# Reshaping a minibinder against ribonuclease VapC

The target was ribonuclease VapC from Pseudomonadota.

Target sequence: MTLVVDASVACKWFIAEANTADAEALLVGGSLLLAPDLIVPEVCNVACLKLRRGEIASDQAAAMVDGLPDLFDELVPSVQLAGRAFAIASTLAHPAYDCFYLALAELRGMRLVTADRRLLGRLARTPWARLLVDLGNGAIGTS

Starting binder: MTRKEKFEVLEERLEILKEYGEESRVELVERVLKGGRISRRYARHAKWYVWRDRIERRRRRRR

All structures and binding outcomes here were computed, not measured.

## The second and third helices

Aspartate in place of Ser24, with leucine in place of Arg52, yielded a binder predicted to grip VapC more firmly than the starting design. On the binder's third helix, Leu52 kept the arginine's contact with target Gln60 and also lay against Asp59. Position 24, on the second helix, only grazed target Ala21 before and after. Either edit could have been responsible, and both entered the baseline, the best design so far.

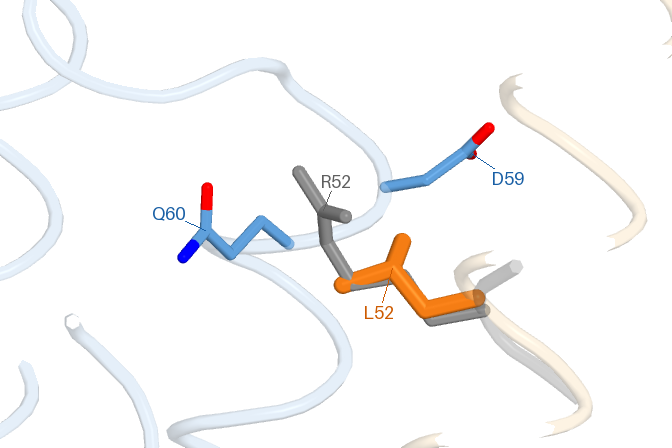
Leucine in place of Arg52, with the old side chain gray, the new one orange, and target Asp59 and Gln60 blue. Here and below, any dashes link polar atoms that lie close in one sampled model; the text counts only contacts that most of the models share.

With glutamate in place of Gly35, predicted engagement waned sharply. This second-helix glycine had no lasting target contact, and the mutant could not be placed reliably. The binder may need glycine's small size or backbone freedom there.

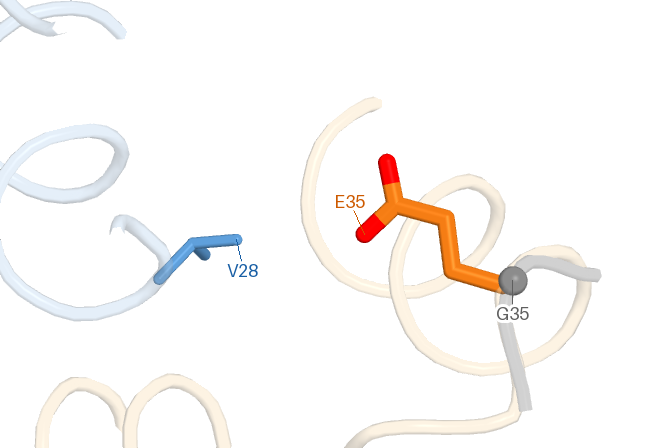
Glutamate in place of Gly35, overlaid on the earlier pose near target Val28.

With threonine in place of Arg13, lysine in place of Leu28, tryptophan in place of Val32 and aspartate in place of Leu52, the computed interaction was strongly disfavoured. No dependable pose emerged. In the baseline, binder Arg13 paired with target Glu24, binder Leu28 and Val32 covered target Val28, and binder Leu52 touched target Asp59. Lost packing or charge repulsion could each have contributed.

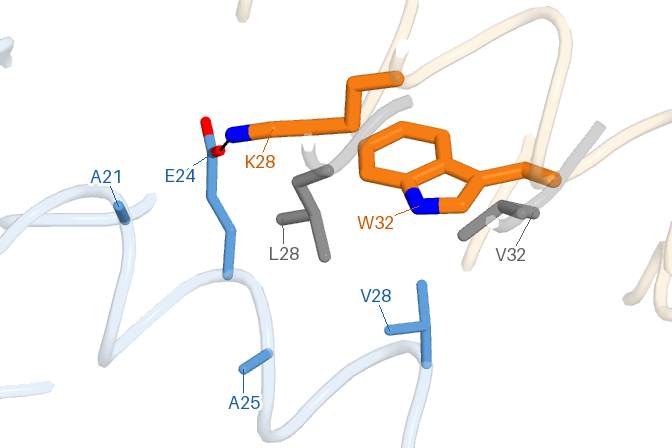
Lysine in place of Leu28 and tryptophan in place of Val32, with target Glu24, Ala25 and Val28.

Once glutamine was introduced in place of Arg41, the modelled interaction weakened greatly. This third-helix arginine had hydrogen-bonded to the target backbone at Leu26, Leu27, Gly29 and Ser31 and formed a salt bridge with Asp73. Glutamine retained some packing and a hydrogen bond to Asp73 but lost the backbone bonds, suggesting that the site needs length and positive charge.

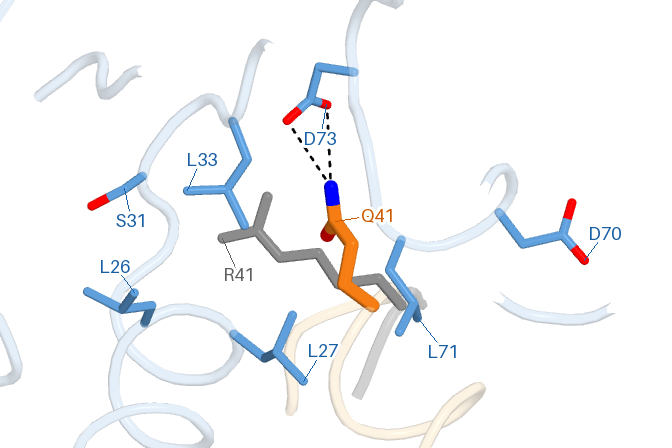
Glutamine in place of Arg41, with target Leu27, Ser31, Leu71 and Asp73.

Carrying leucine in place of Arg13 and isoleucine in place of Trp48, the binder was expected to attach less firmly. Its first helix lost the salt bridge to target Glu24. On its third, isoleucine only skimmed target Phe14 and Ala63, where the larger tryptophan had rested. The cost of each loss could not be separated.

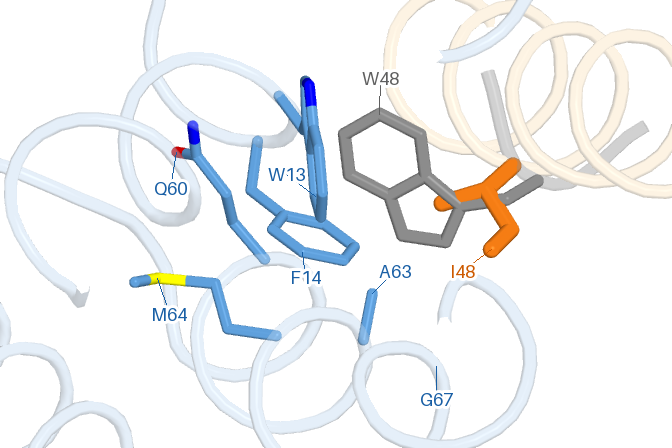
Isoleucine in place of Trp48, with target Phe14, Ala63 and Gly67.

The mutant with lysine in place of Leu28 was predicted to bind worse. Leucine had seated the second helix against target Glu24, Ala25 and Val28, whereas lysine merely brushed Ala21 and Asp22. Despite the nearby acids, this spot apparently rewards nonpolar packing over positive charge.

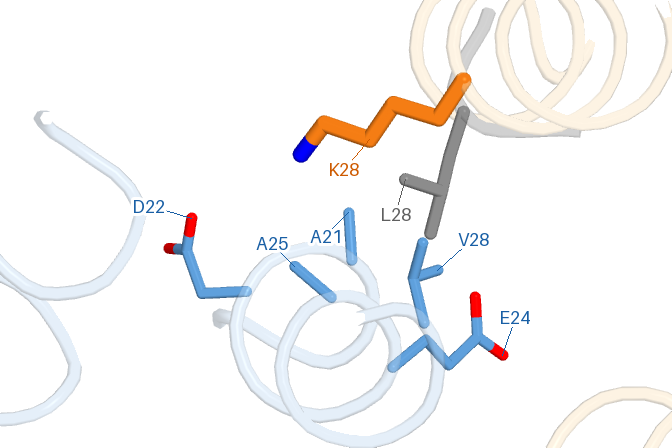
Lysine in place of Leu28, with target Ala21, Asp22, Ala25 and Val28.

## Around target Trp13 and Leu27

Leucine in place of His45 yielded a binder with a firmer predicted grip. The third-helix histidine had hydrogen-bonded to the backbone of target Trp13. Leucine gave up that bond and contact with target Leu71, but stayed against Trp13, Glu24 and Leu27 and reached Phe14, while binder Tyr49 took over the backbone bond. A nonpolar side chain plausibly suited this largely hydrophobic patch, and Leu45 joined the baseline.

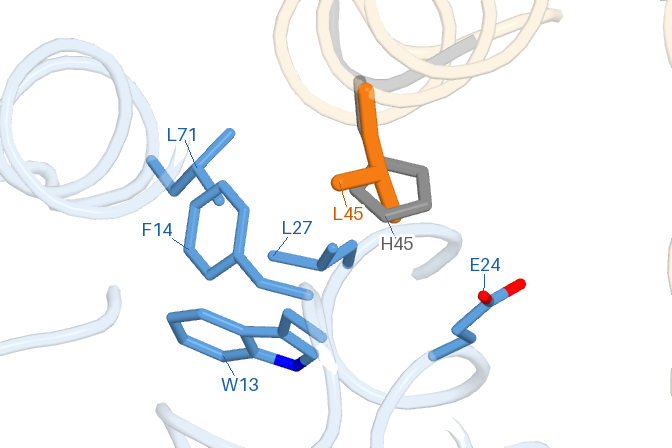
Leucine in place of His45, with target Trp13, Phe14 and Leu27.

With valine in place of Leu28, histidine in place of Arg41, lysine in place of Tyr49 and leucine in place of Ile55, computed engagement fell steeply. There was no trustworthy pose to inspect. Losing binder Arg41's bonding network was one plausible cause, but the other edits also altered residues touching target Val28, Trp13 and Asp59.

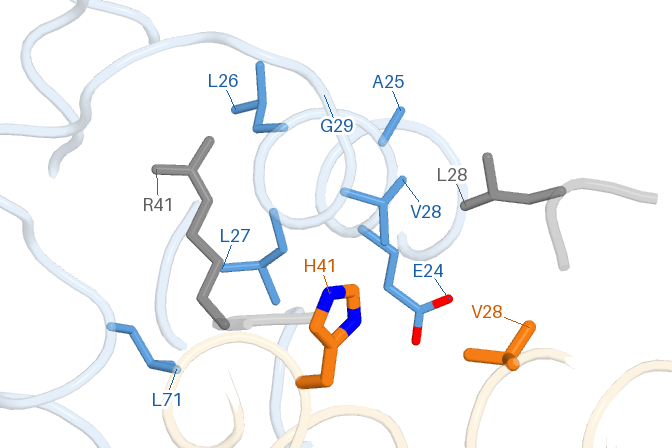
Histidine in place of Arg41 and valine in place of Leu28, with target Leu27, Val28 and Leu71.

With proline in place of Ser39, binding was predicted to be heavily disfavoured. This loop serine had hydrogen-bonded to the backbone of target Leu27, and the mutant had no convincing placement. Proline cannot donate a hydrogen bond and restricts the backbone, either of which might have mattered.

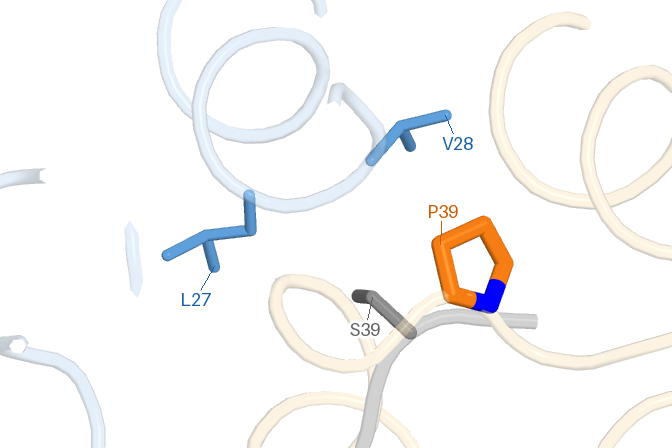
Proline in place of Ser39, overlaid on the earlier pose beside target Leu27 and Val28.

Once lysine in place of Arg41 and alanine in place of Arg62 were introduced, the modelled interaction persisted about unaltered, and the baseline stayed. Lysine kept the packing on target Leu27, Leu33 and Leu71 and the Asp73 salt bridge, though its only backbone bond was to Ser31. Binder position 62 made no stable contact either way. Given the glutamine result, charge and reach at position 41 seemed more important than the full set of backbone bonds.

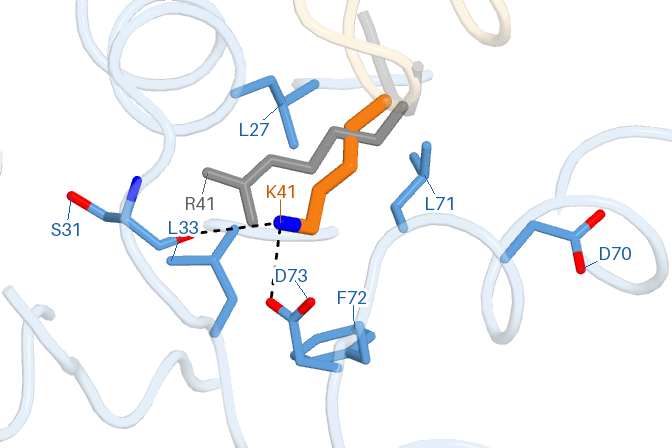
Lysine in place of Arg41, with target Ser31, Leu33, Leu71 and Asp73.

## Target Glu24 and the neighbouring aromatic patch

Carrying serine in place of Arg25, the binder was predicted to hold less firmly. The second-helix arginine had stretched along target Thr20 and Ala21 and formed a salt bridge with Glu24. Serine scarcely reached them, and binder Tyr42 also lost hold of Glu24, probably leaving that acid poorly partnered.

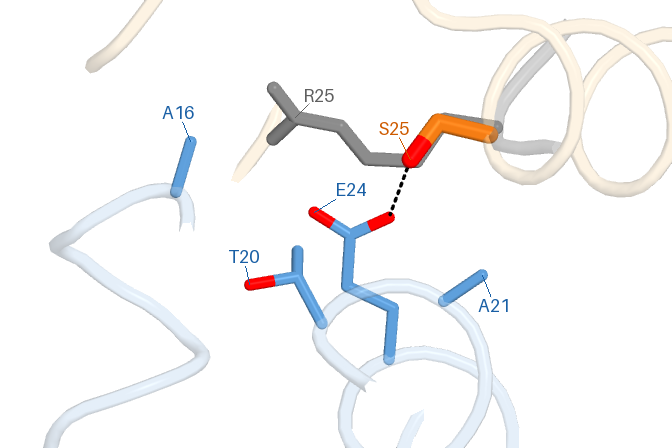
Serine in place of Arg25, with target Thr20, Ala21 and Glu24.

The mutant combining serine in place of Arg25 with glutamate in place of Gly35 was computed to bind far worse. Its contact losses matched those of the serine alone, and binder Glu35 found no steady partner. Contacts did not explain the extra damage, although it echoed the earlier result at position 35.

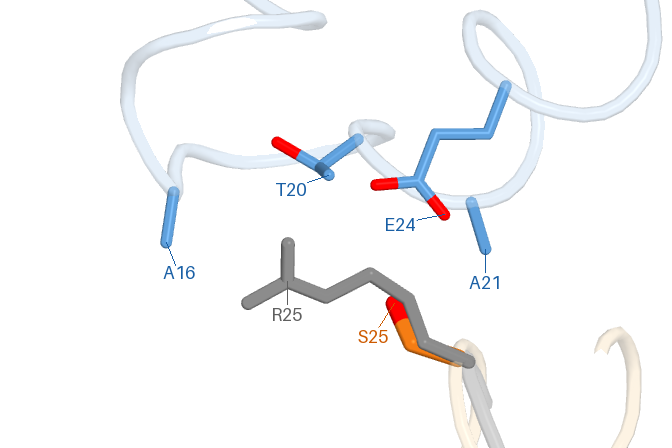
Serine in place of Arg25 in the double mutant, with target Thr20, Ala21 and Glu24.

Methionine in place of Leu45 yielded a binder with a much looser predicted grip. Methionine still touched target Glu24 and Leu27 but left Trp13 and Phe14, and binder Tyr49 lost its backbone bond to Trp13. Hydrophobicity alone seemed insufficient, with branched leucine likely fitting the aromatic pair better.

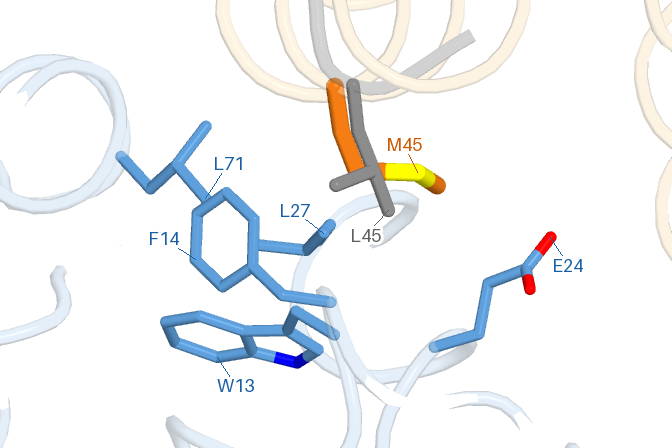
Methionine in place of Leu45, with target Trp13, Phe14 and Leu27.

With arginine in place of Glu22, serine in place of Arg25, lysine in place of Arg41 and isoleucine in place of Trp48, predicted engagement intensified. In a binder loop, Arg22 settled against target Ala16, where glutamate had made no lasting contact. Binder Lys41 preserved the bridge to target Asp73, while binder Ser25 and Ile48 made only glancing contacts.

Reversing the loop residue's charge near an acidic surface may have helped, but that edit was never tested alone. All four entered the baseline, including the serine that had been harmful by itself.

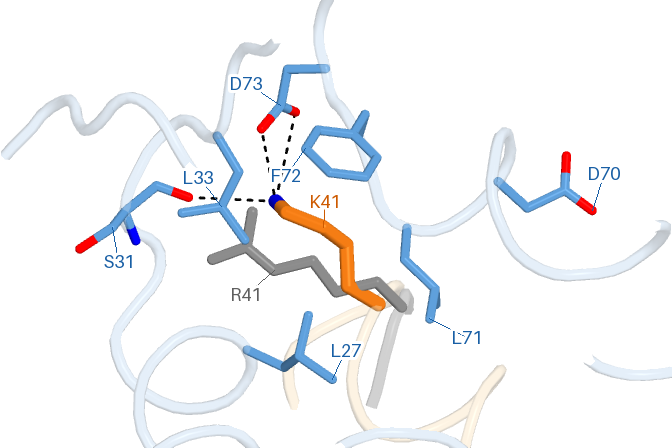
Lysine in place of Arg41 in the four-edit mutant, with target Leu27, Ser31 and Asp73.

With isoleucine in place of Asp24, the modelled interaction was severely disfavoured. The aspartate had hardly met target Ala21, and the mutant's pose was uncertain, so contacts offered no explanation. Aspartate often stabilises the start of a helix and may have done so for the binder's second.

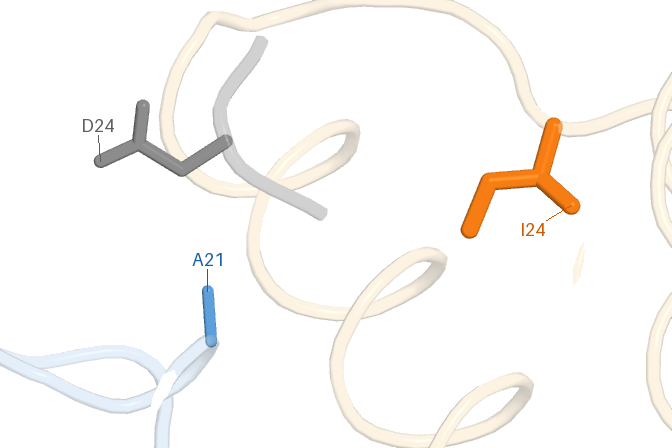
Isoleucine in place of Asp24, overlaid on the earlier pose near target Ala21.

## Polar contacts along the third helix

Once asparagine was introduced in place of Tyr49, the predicted interaction strengthened. Asparagine kept the bond to the backbone of target Trp13 while giving up tyrosine's contacts with Phe14. Elsewhere, binder Arg22 gained a salt bridge and Ser25 a hydrogen bond to target Glu24, and binder Leu45 traded that acid for target Leu71. The smaller side chain may have let the binder settle better, and it joined the baseline.

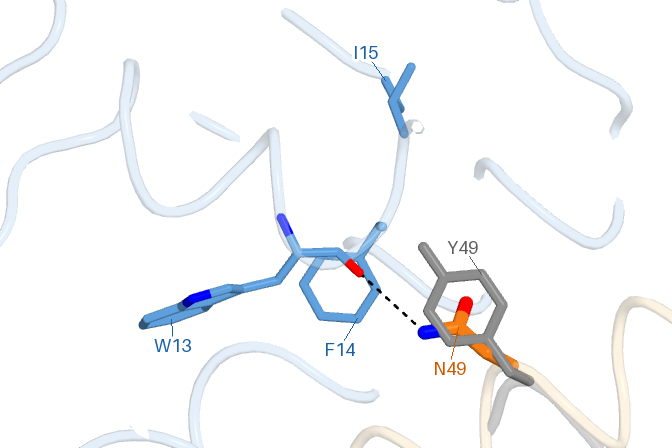
Asparagine in place of Tyr49, with target Trp13, Phe14 and Ile15.

Carrying lysine in place of Arg22, glutamine in place of Arg44, aspartate in place of Asn49 and tyrosine in place of Arg59, the binder was expected to attach less firmly. The arginines' salt bridges to target Glu24, Asp70 and Asp59 all disappeared. So did the bond to target Trp13, consistent with aspartate lacking asparagine's hydrogen-bond donor. No single loss could be blamed.

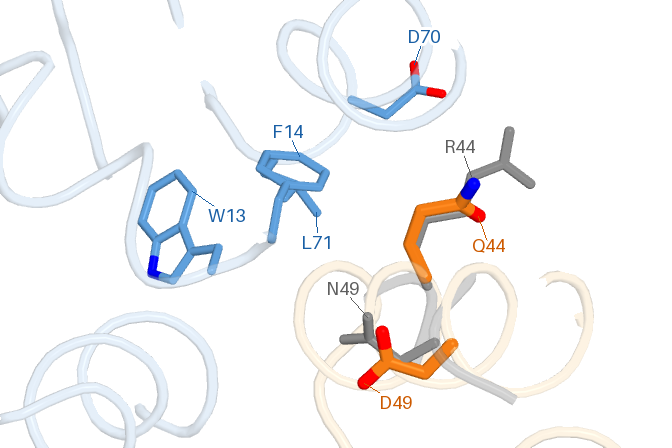
Glutamine in place of Arg44 and aspartate in place of Asn49, with target Trp13, Phe14, Asp70 and Leu71.

## The whole interface

The best design carried Arg22, Asp24, Ser25, Lys41, Leu45, Ile48, Asn49 and Leu52. It was predicted to bind far better than the start, with a confidently modelled interface.

Final binder: MTRKEKFEVLEERLEILKEYGREDSVELVERVLKGGRISRKYARLAKINVWLDRIERRRRRRR

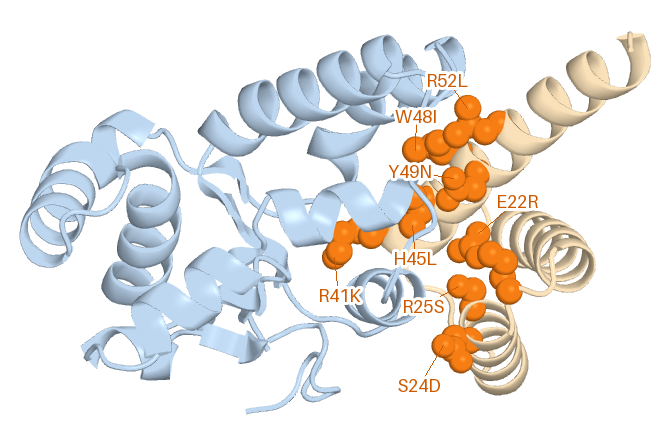
The final complex, with the target pale blue, the binder pale orange and side chains that differ from the start as orange spheres.

The predictions favoured a closely fitted nonpolar centre: leucine at binder position 45 against target Trp13, Phe14 and Leu27, and leucine at 28 against target Ala25 and Val28. Around it, they favoured arginine or lysine at 41 for target Asp73, a compact hydrogen-bond donor at 49 for the target Trp13 backbone, and positive partners for target Glu24, Asp59 and Asp70, though the last two were never tested separately.

In the binder, they also favoured keeping Asp24, Gly35 and Ser39, where isoleucine, glutamate and proline respectively were very costly. The other choices they argued against were lysine at 28, glutamine at 41 and methionine at 45.